Designing a nanobody against a DUF4369 domain-containing protein

The target is a DUF4369 domain-containing protein from Phnomibacter ginsenosidimutans.

Target sequence: MKYILIIGLLLSCSKPTLTASDELLITSDKCFVKYSIYRIVEHPTDSLRFQASGIIDCNYSKEARHRIPVGKYLLVGETDGEIVNLSFEKHQSRFSLSI

Starting nanobody, numbered sequentially rather than by an antibody scheme: DVQLQESGGGSVQAGGSLTLSCTASGLNLGTNIMGWYRQAPGKERELIATITPDGIAVYKDSVQGRFIITRDNTGDNTKSTVTLQMNRLKPEDTAVYYCNTFVPSLGRFTWGQGTRVTVSS

Here is the predicted structure of the unmutated complex.
């Protein structure tokens, strides 16, 4: 049944060229979530570059969306009084992460 | 290789203050994430404070308002120094304190050897 809701985007009359490309979906069951996402650049600089930031307020939404390319990332944030440090690799143009 | 050195640990009475320092070298470190963990006897290591590459401080609730993480970027060298100002210390803050940084080429965090903090009642 969840897959039918995702297919609902495919049933859109607009068929937008950007719907499939470079999307990161951040979700959380926590009420107040605040984070930043950094691209991990291994070569040539061995550095972290700011990519995006987001907020989830459970009174408004449990989701945040970002347009970021495939690659390696570090998420740093706060969820209900705890610190989150999470490295991940976005392998696909659409990718979802629960924090 | 990344080298981390903590300093500033010691003993203090409850209600007192201490400042910890961590120097990271061997990276181009002006824009890296750095943080502090602590491990109390018989407990798991916990992340208590982080400073992001762009200078945003994030705290665990148990230290929010009492601890202040700052980065010292004075000078033109590639070393990075992070401090943890610890105020209104409580006996439950007794732990070994570790700093860490993320190493992009390894895809993981690395830690120093730690500095001991003891808070007596």
């Amino acid at each position: 049944m969840k897959y039918i809701l995702i297919i609902g985007l495919l049933l859109s009359c607009s068929k937008p060229t950007l719907t499939a490309s470079d999307e990161l979906l951040i979700t959380s069951d926590k009420c107040f979530v605040k984070y930043s996402i950094y691209r991990i650049v291994e070569h040539p600089t061995d550095s972290l570059r700011f990519q995006a930031s987001g907020i989830i307020d459970c009174n408004y939404s449990k989701e945040a969306r970002h347009r970021i390319p495939v690659g390696k990332y570090l998420l740093v944030g706060e969820t209900d009084g705890e610190i989150v440090n999470l490295s991940f690799e976005k392998h696909q143009s659409r990718f979802s992460l629960s924090i | 290789d990344v080298q981390l050195q903590e300093s500033g640990g010691g003993s203090v009475q409850a209600g007192g203050s201490l400042t910890l320092s961590c120097t990271a070298s061997g990276l181009n470190l002006g824009t890296n994430i750095m943080g502090w963990y602590r491990q109390a006897p018989g407990k798991e290591r916990e992340l208590i404070a982080t400073i992001t590459p762009d200078g945003i401080a994030v705290y665990k609730d148990s230290v929010q308002g009492r601890f202040i993480i700052t980065r010292d970027n004075t000078g033109d060298n590639t070393k990075s120094t992070v401090t943890l100002q610890m105020n209104r210390l409580k006996p439950e803050d007794t732990a070994v304190y570790y700093c860490n940084t993320f190493v992009p080429s390894l895809g993981r965090f690395t830690w120093g050897q730690g500095t001991r903090v003891t808070v007596s009642s």

All structures and effects on binding here are computed predictions, not measurements.

1. We begin with D54G+Y59R+F102L, taking the starting nanobody as the parent. In CDR2, D54 hydrogen-bonds to target Y38 and Y59 grazes the surface, while F102 in CDR3 rests on target I40, L48, L74 and S87. Predicted binding is far weaker. No reliable pose emerges; losing the hydrogen bond or the aromatic ring could be responsible, but the three substitutions cannot be separated.

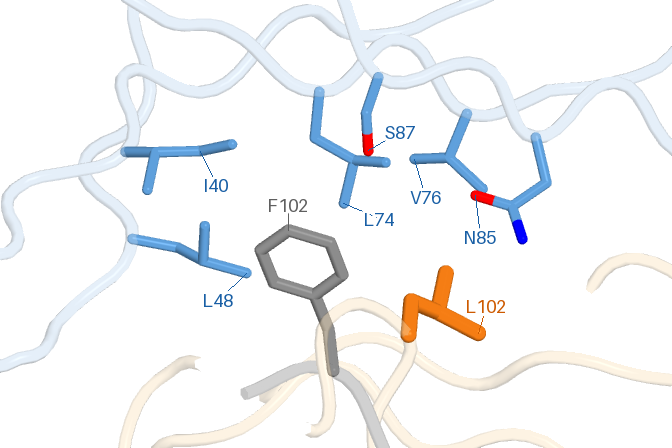
F102L near target I40, L48, L74 and S87, with the old side chain gray, the new one orange and target residues blue. Dashes in these pictures mark polar contacts in a single prediction; the description keeps to bonds found in a majority of the models.

2. Next comes I33W+S105N. In CDR1, I33 sits against target L48, L74 and V76, and in CDR3, S105 has a backbone hydrogen bond with target D46. The mutant ranks far worse and cannot be placed with confidence. Tryptophan may be too bulky for this hydrophobic patch, although S105N could contribute.

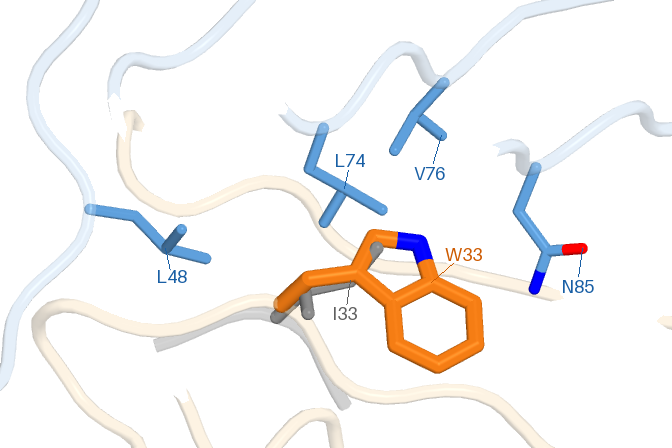
I33W beside target L48, L74, V76 and N85.

3. F102V changes only the CDR3 ring that lies on target I40, L48, L74 and S87. This is predicted to impair binding severely. The pose becomes uncertain, probably because valine, though hydrophobic, is too short to span the surface that phenylalanine covers.

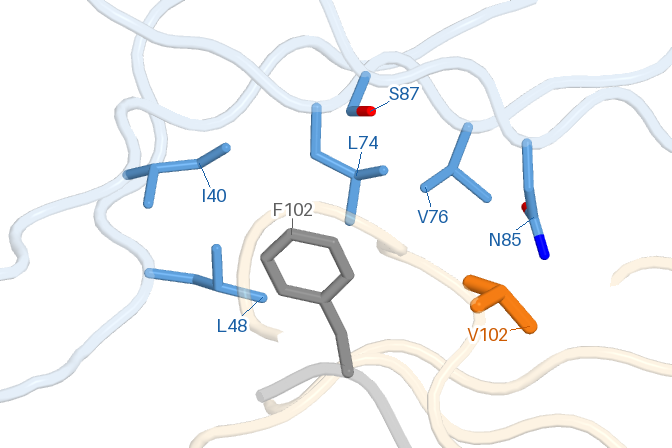
F102V laid onto the parent's pose, near target I40, L48, L74 and S87.

4. T50W replaces a small CDR2 residue that only brushes target V76, I83 and N85. The modelled interaction gets much weaker, with no dependable pose. Light contact need not mean spare room, and the large indole ring may push the surfaces apart.

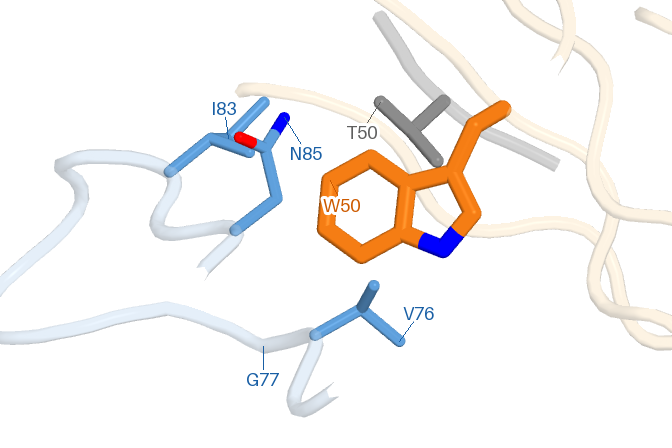
T50W with target V76, G77, I83 and N85.

5. F102Y adds a hydroxyl to the ring contacting target I40, L48, L74 and S87. Predicted binding is much weaker. Tyrosine keeps I40 and S87 but loses the leucines, and target N85 now meets binder L47 instead of binder F109. A polar hydroxyl is costly to bury among hydrocarbon side chains, which may displace the ring.

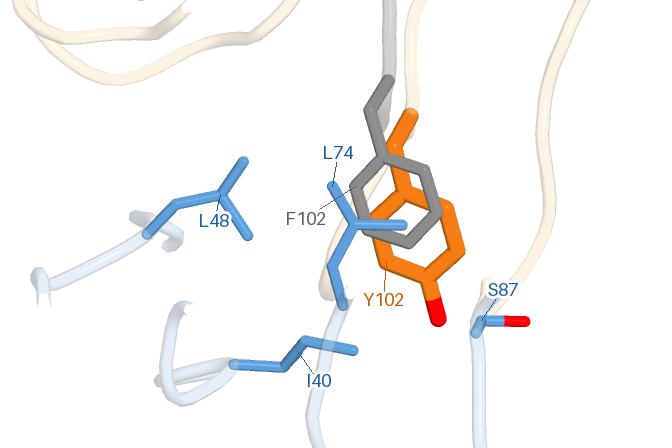
F102Y among target I40, L48, L74 and S87.

6. In T31N+V58F, the old T31 of CDR1 lightly contacts target L48, and V58 of CDR2 leans on target I83. The pair is predicted to improve binding and becomes the parent. N31 lies against target S47 and forms a backbone-to-backbone hydrogen bond with target L48, while F58 trades I83 for target K34, V76, G77 and E78. Glycine's lack of a side chain plausibly leaves room for a flat ring, but either substitution could supply the gain.

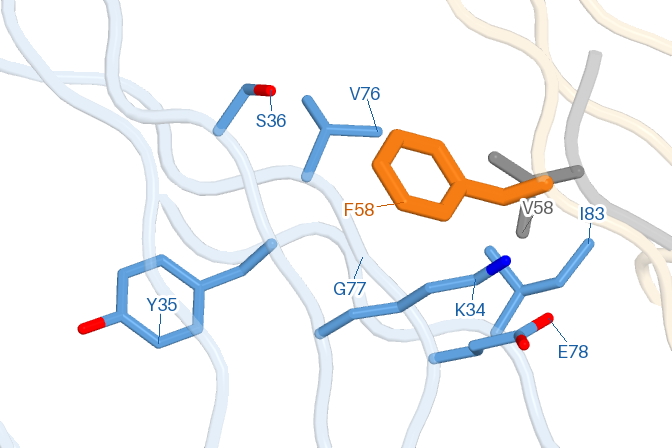
V58F with target K34, V76, G77, E78 and I83.

7. P53Y+D54N+I56K alters CDR2, where P53 rests on target Y38 and L48, D54 hydrogen-bonds to Y38, and I56 skims target S36. The mutant ranks far below its parent. Its placement is unreliable, so we can only suspect that replacing the compact proline or the charged aspartate disturbs the fit around Y38.

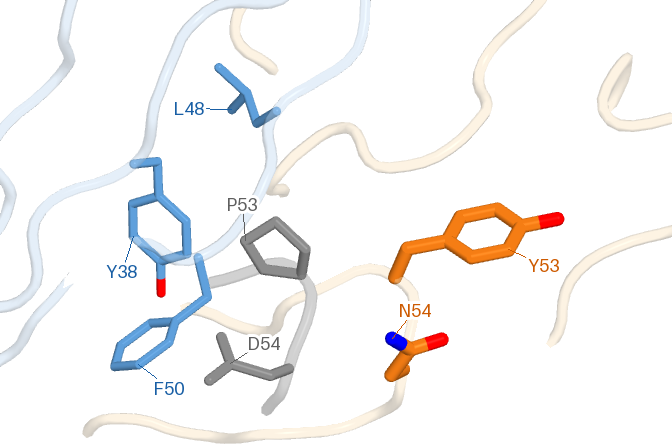
P53Y+D54N beside target Y38, L48 and F50.

8. I56V trims a carbon from the CDR2 side chain that just reaches target S36. Predicted binding is essentially unchanged, and the parent stays. V56 has no persistent target contact, while binder N28 gains a hydrogen bond to the backbone of target T45. The extra carbon seems dispensable.

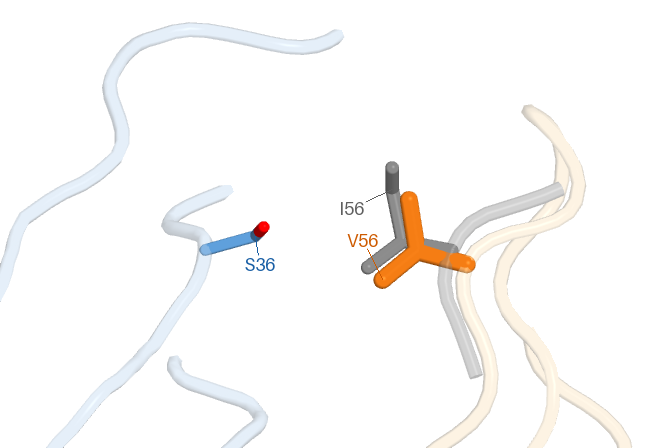
I56V next to target S36.

9. Y59H exchanges a CDR2 ring in glancing contact with target E78, G81 and I83. The mutant ranks about the same and is not carried forward. Histidine still grazes E78 and I83, suggesting that this peripheral contact does not specifically need tyrosine.

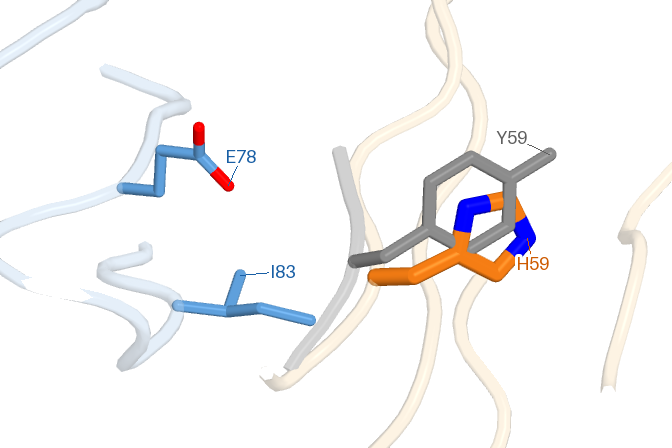
Y59H near target E78 and I83.

10. F58V+Y59L replaces neighbouring rings: F58, spread over target K34, V76, G77 and E78, and the lightly engaged Y59. The modelled interaction gets far weaker. V58 returns to target I83, and L59 brushes target E78 and I83. Lost packing at position 58 is the likelier cause, though leucine at 59 is not tested alone.

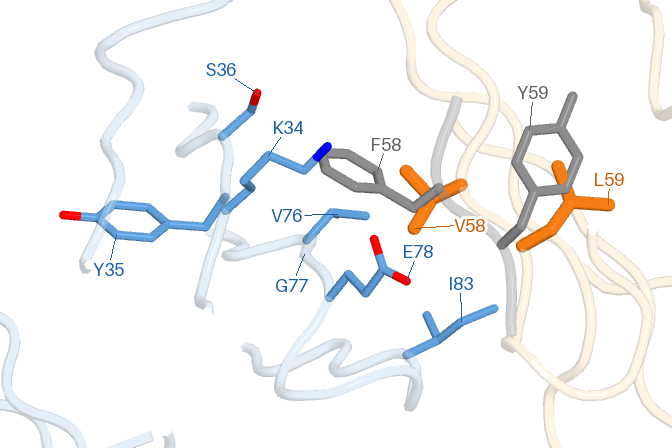
F58V+Y59L with target K34, V76, G77, E78 and I83.

11. I33V shortens the CDR1 side chain facing target L48, L74 and V76. Predicted binding is stronger, and this mutant becomes the parent. Valine touches the same residues, so the contacts do not explain the gain. A smaller branched side chain may simply settle more easily, consistent with the result for the mutant containing I33W.

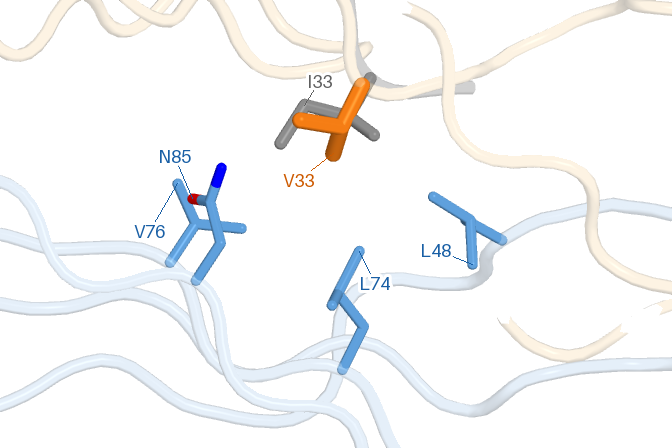
I33V against target L48, L74, V76 and N85.

12. T50N+P53Y+P104H spans two loops. In CDR2, T50 now packs against target V76 and I83 and P53 against target Y38 and L48; in CDR3, P104 meets target D46 and S47. The combination is predicted to impair binding greatly and gives no trustworthy pose. Removing the prolines may loosen both loops, and asparagine may suit the hydrophobic surface poorly.

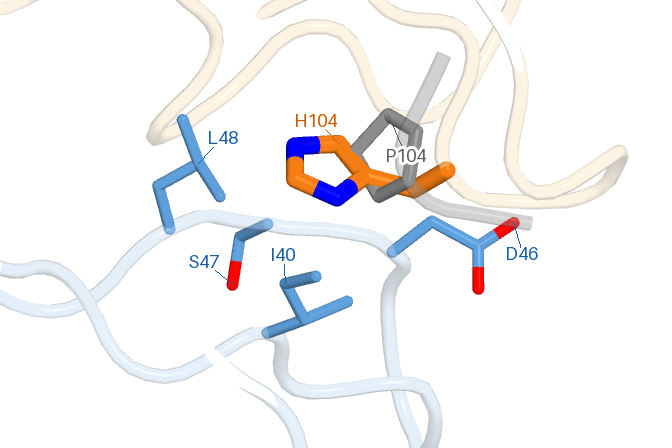
P104H laid onto the parent's pose, near target I40, D46, S47 and L48.

13. Now consider T50Q+T52N+G107K. T50 contacts target V76 and I83, its CDR2 neighbour T52 hydrogen-bonds to target Y38, and G107 in CDR3 has a backbone hydrogen bond with target S87. The mutant ranks far worse. Q50 gains a hydrogen bond to target N85 but leaves V76, and N52 shifts from Y38 to V76. K107 keeps the backbone bond and forms a salt bridge with target E42, yet lies near the like charge of target K72. Binder V33 and D54 also lose packing against target L48 and Y38, respectively. The new polar contacts apparently cannot offset these disruptions.

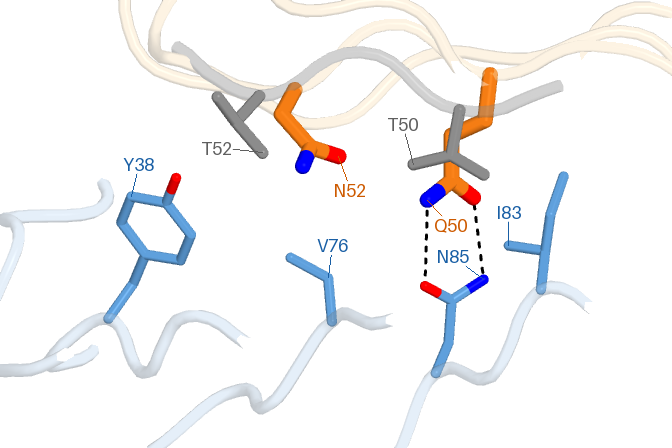
T50Q+T52N with target Y38, V76, I83 and N85.

14. N28S+D54S+F58L changes a CDR1 contact with target T45, the D54 hydrogen bond to target Y38, and the F58 ring, which now covers target Y35 as well as K34 and V76 to E78. Predicted binding is far weaker. With no convincing pose, the cause is open, but serine may not reach Y38 and leucine offers no flat face.

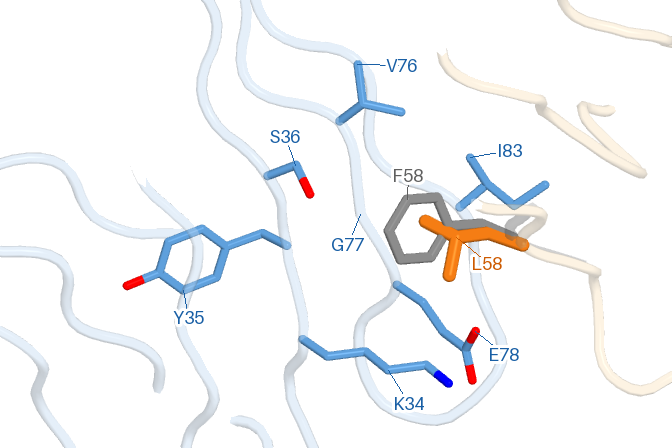
F58L laid onto the parent's pose, near target K34, Y35, V76, G77 and E78.

15. In T52S+A57P+S105G, the old T52 packs and hydrogen-bonds with target Y38, A57 in CDR2 has no lasting target contact, and S105 at this stage only grazes target D46. The modelled interaction weakens sharply, leaving the pose unresolved. Serine lacks threonine's methyl, proline restricts the backbone and glycine frees it, so any of them might unsettle the loops.

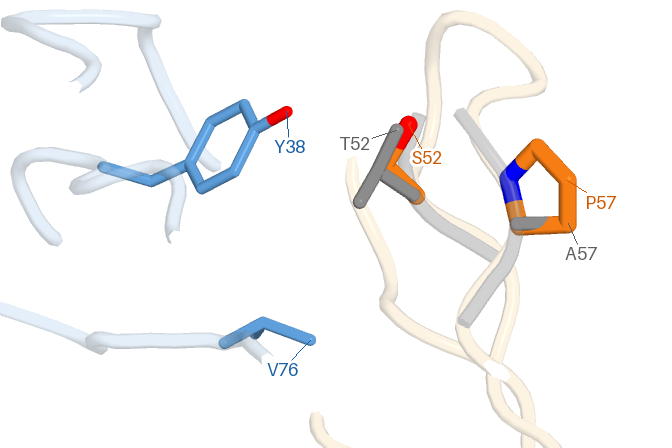
T52S+A57P laid onto the parent's pose, beside target Y38 and V76.

16. N32L+M34V+R108G involves N32 in CDR1, which brushes target L48, along with M34 in CDR1 and R108 in CDR3, neither in steady contact with the target. The mutant ranks better and becomes the parent. Binder L32 and N31 both pack against target S47, while binder P104 moves from S47 to target I40 and V41. Binder F102 loses target L48, and binder F109 loses target L74. The loops seem to reseat together, and no single substitution can take the credit.

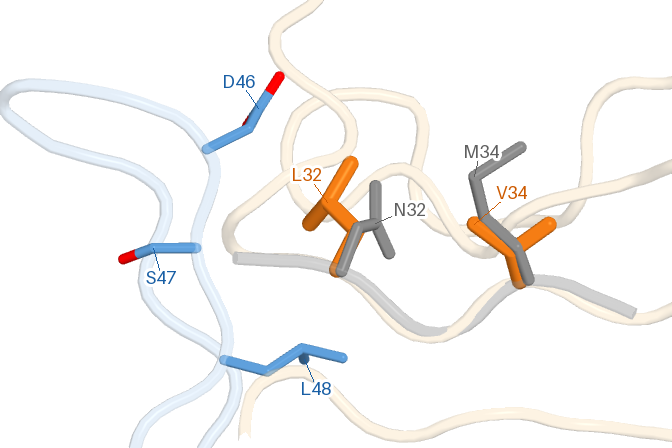
N32L+M34V near target D46, S47 and L48.

17. L32I+F58Q+S105N changes L32 on target S47, F58 on target K34, Y35 and V76 to E78, and S105, now hydrogen-bonded to target D46. Predicted binding is much weaker, and no reliable pose is found. Exchanging the ring for a flexible, polar glutamine is a plausible cause, though the other substitutions may share the blame.

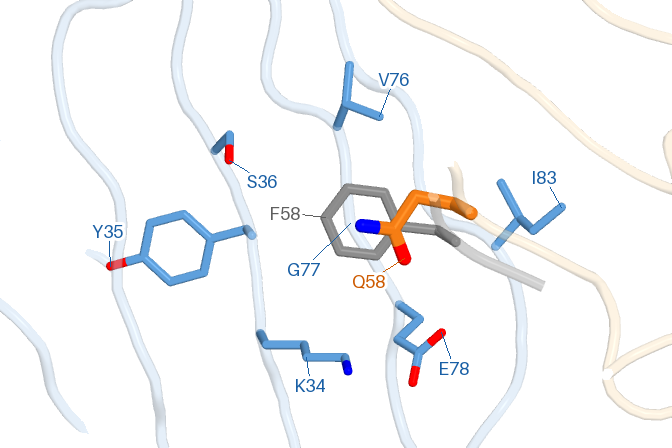
F58Q with target K34, Y35, V76, G77 and E78.

The best design overall is mutant 16, which carries T31N+N32L+I33V+M34V+V58F+R108G. It ranks far better than the start, and its interface is predicted with confidence.

Final sequence: DVQLQESGGGSVQAGGSLTLSCTASGLNLGNLVVGWYRQAPGKERELIATITPDGIAFYKDSVQGRFIITRDNTGDNTKSTVTLQMNRLKPEDTAVYYCNTFVPSLGGFTWGQGTRVTVSS

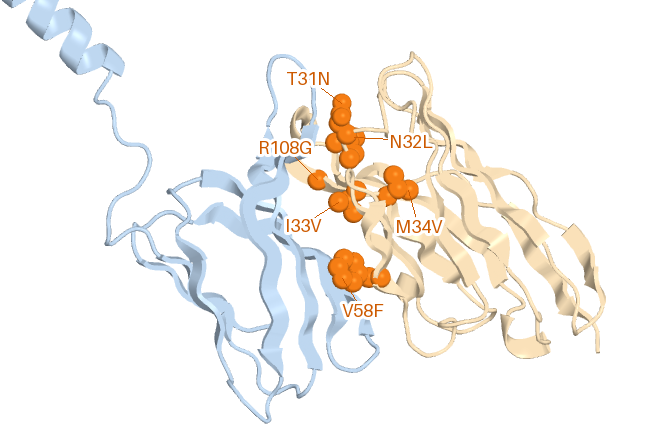
The final complex, with the target pale blue, the binder pale orange and side chains that differ from the start as orange spheres.

What does this target want? The predictions favor closely fitted hydrophobic side chains on its strands. Binder position 102, on target I40, L74 and S87, prefers phenylalanine to both valine and tyrosine. Position 33, on target L48, L74 and V76, prefers valine to isoleucine. Phenylalanine also appears favored at 58, over target K34, Y35 and V76 to E78, although it is never changed alone.

Around this core, the favored design keeps binder T50 on target V76, and binder T52, P53 and D54 around target Y38. Binder N31 and L32 engage target S47 and L48, while binder P104 and S105 meet target D46. Most of these are tested only in combinations, and the framework contacts, including the salt bridge from binder K60 to target E82, are never varied.

The predictions tolerate valine at binder position 56 and histidine at 59. They argue against tryptophan at 50 and probably 33, against giving up phenylalanine at 58 or 102, and against trading the hydrogen bonds and packing around target Y38 for polar contacts elsewhere.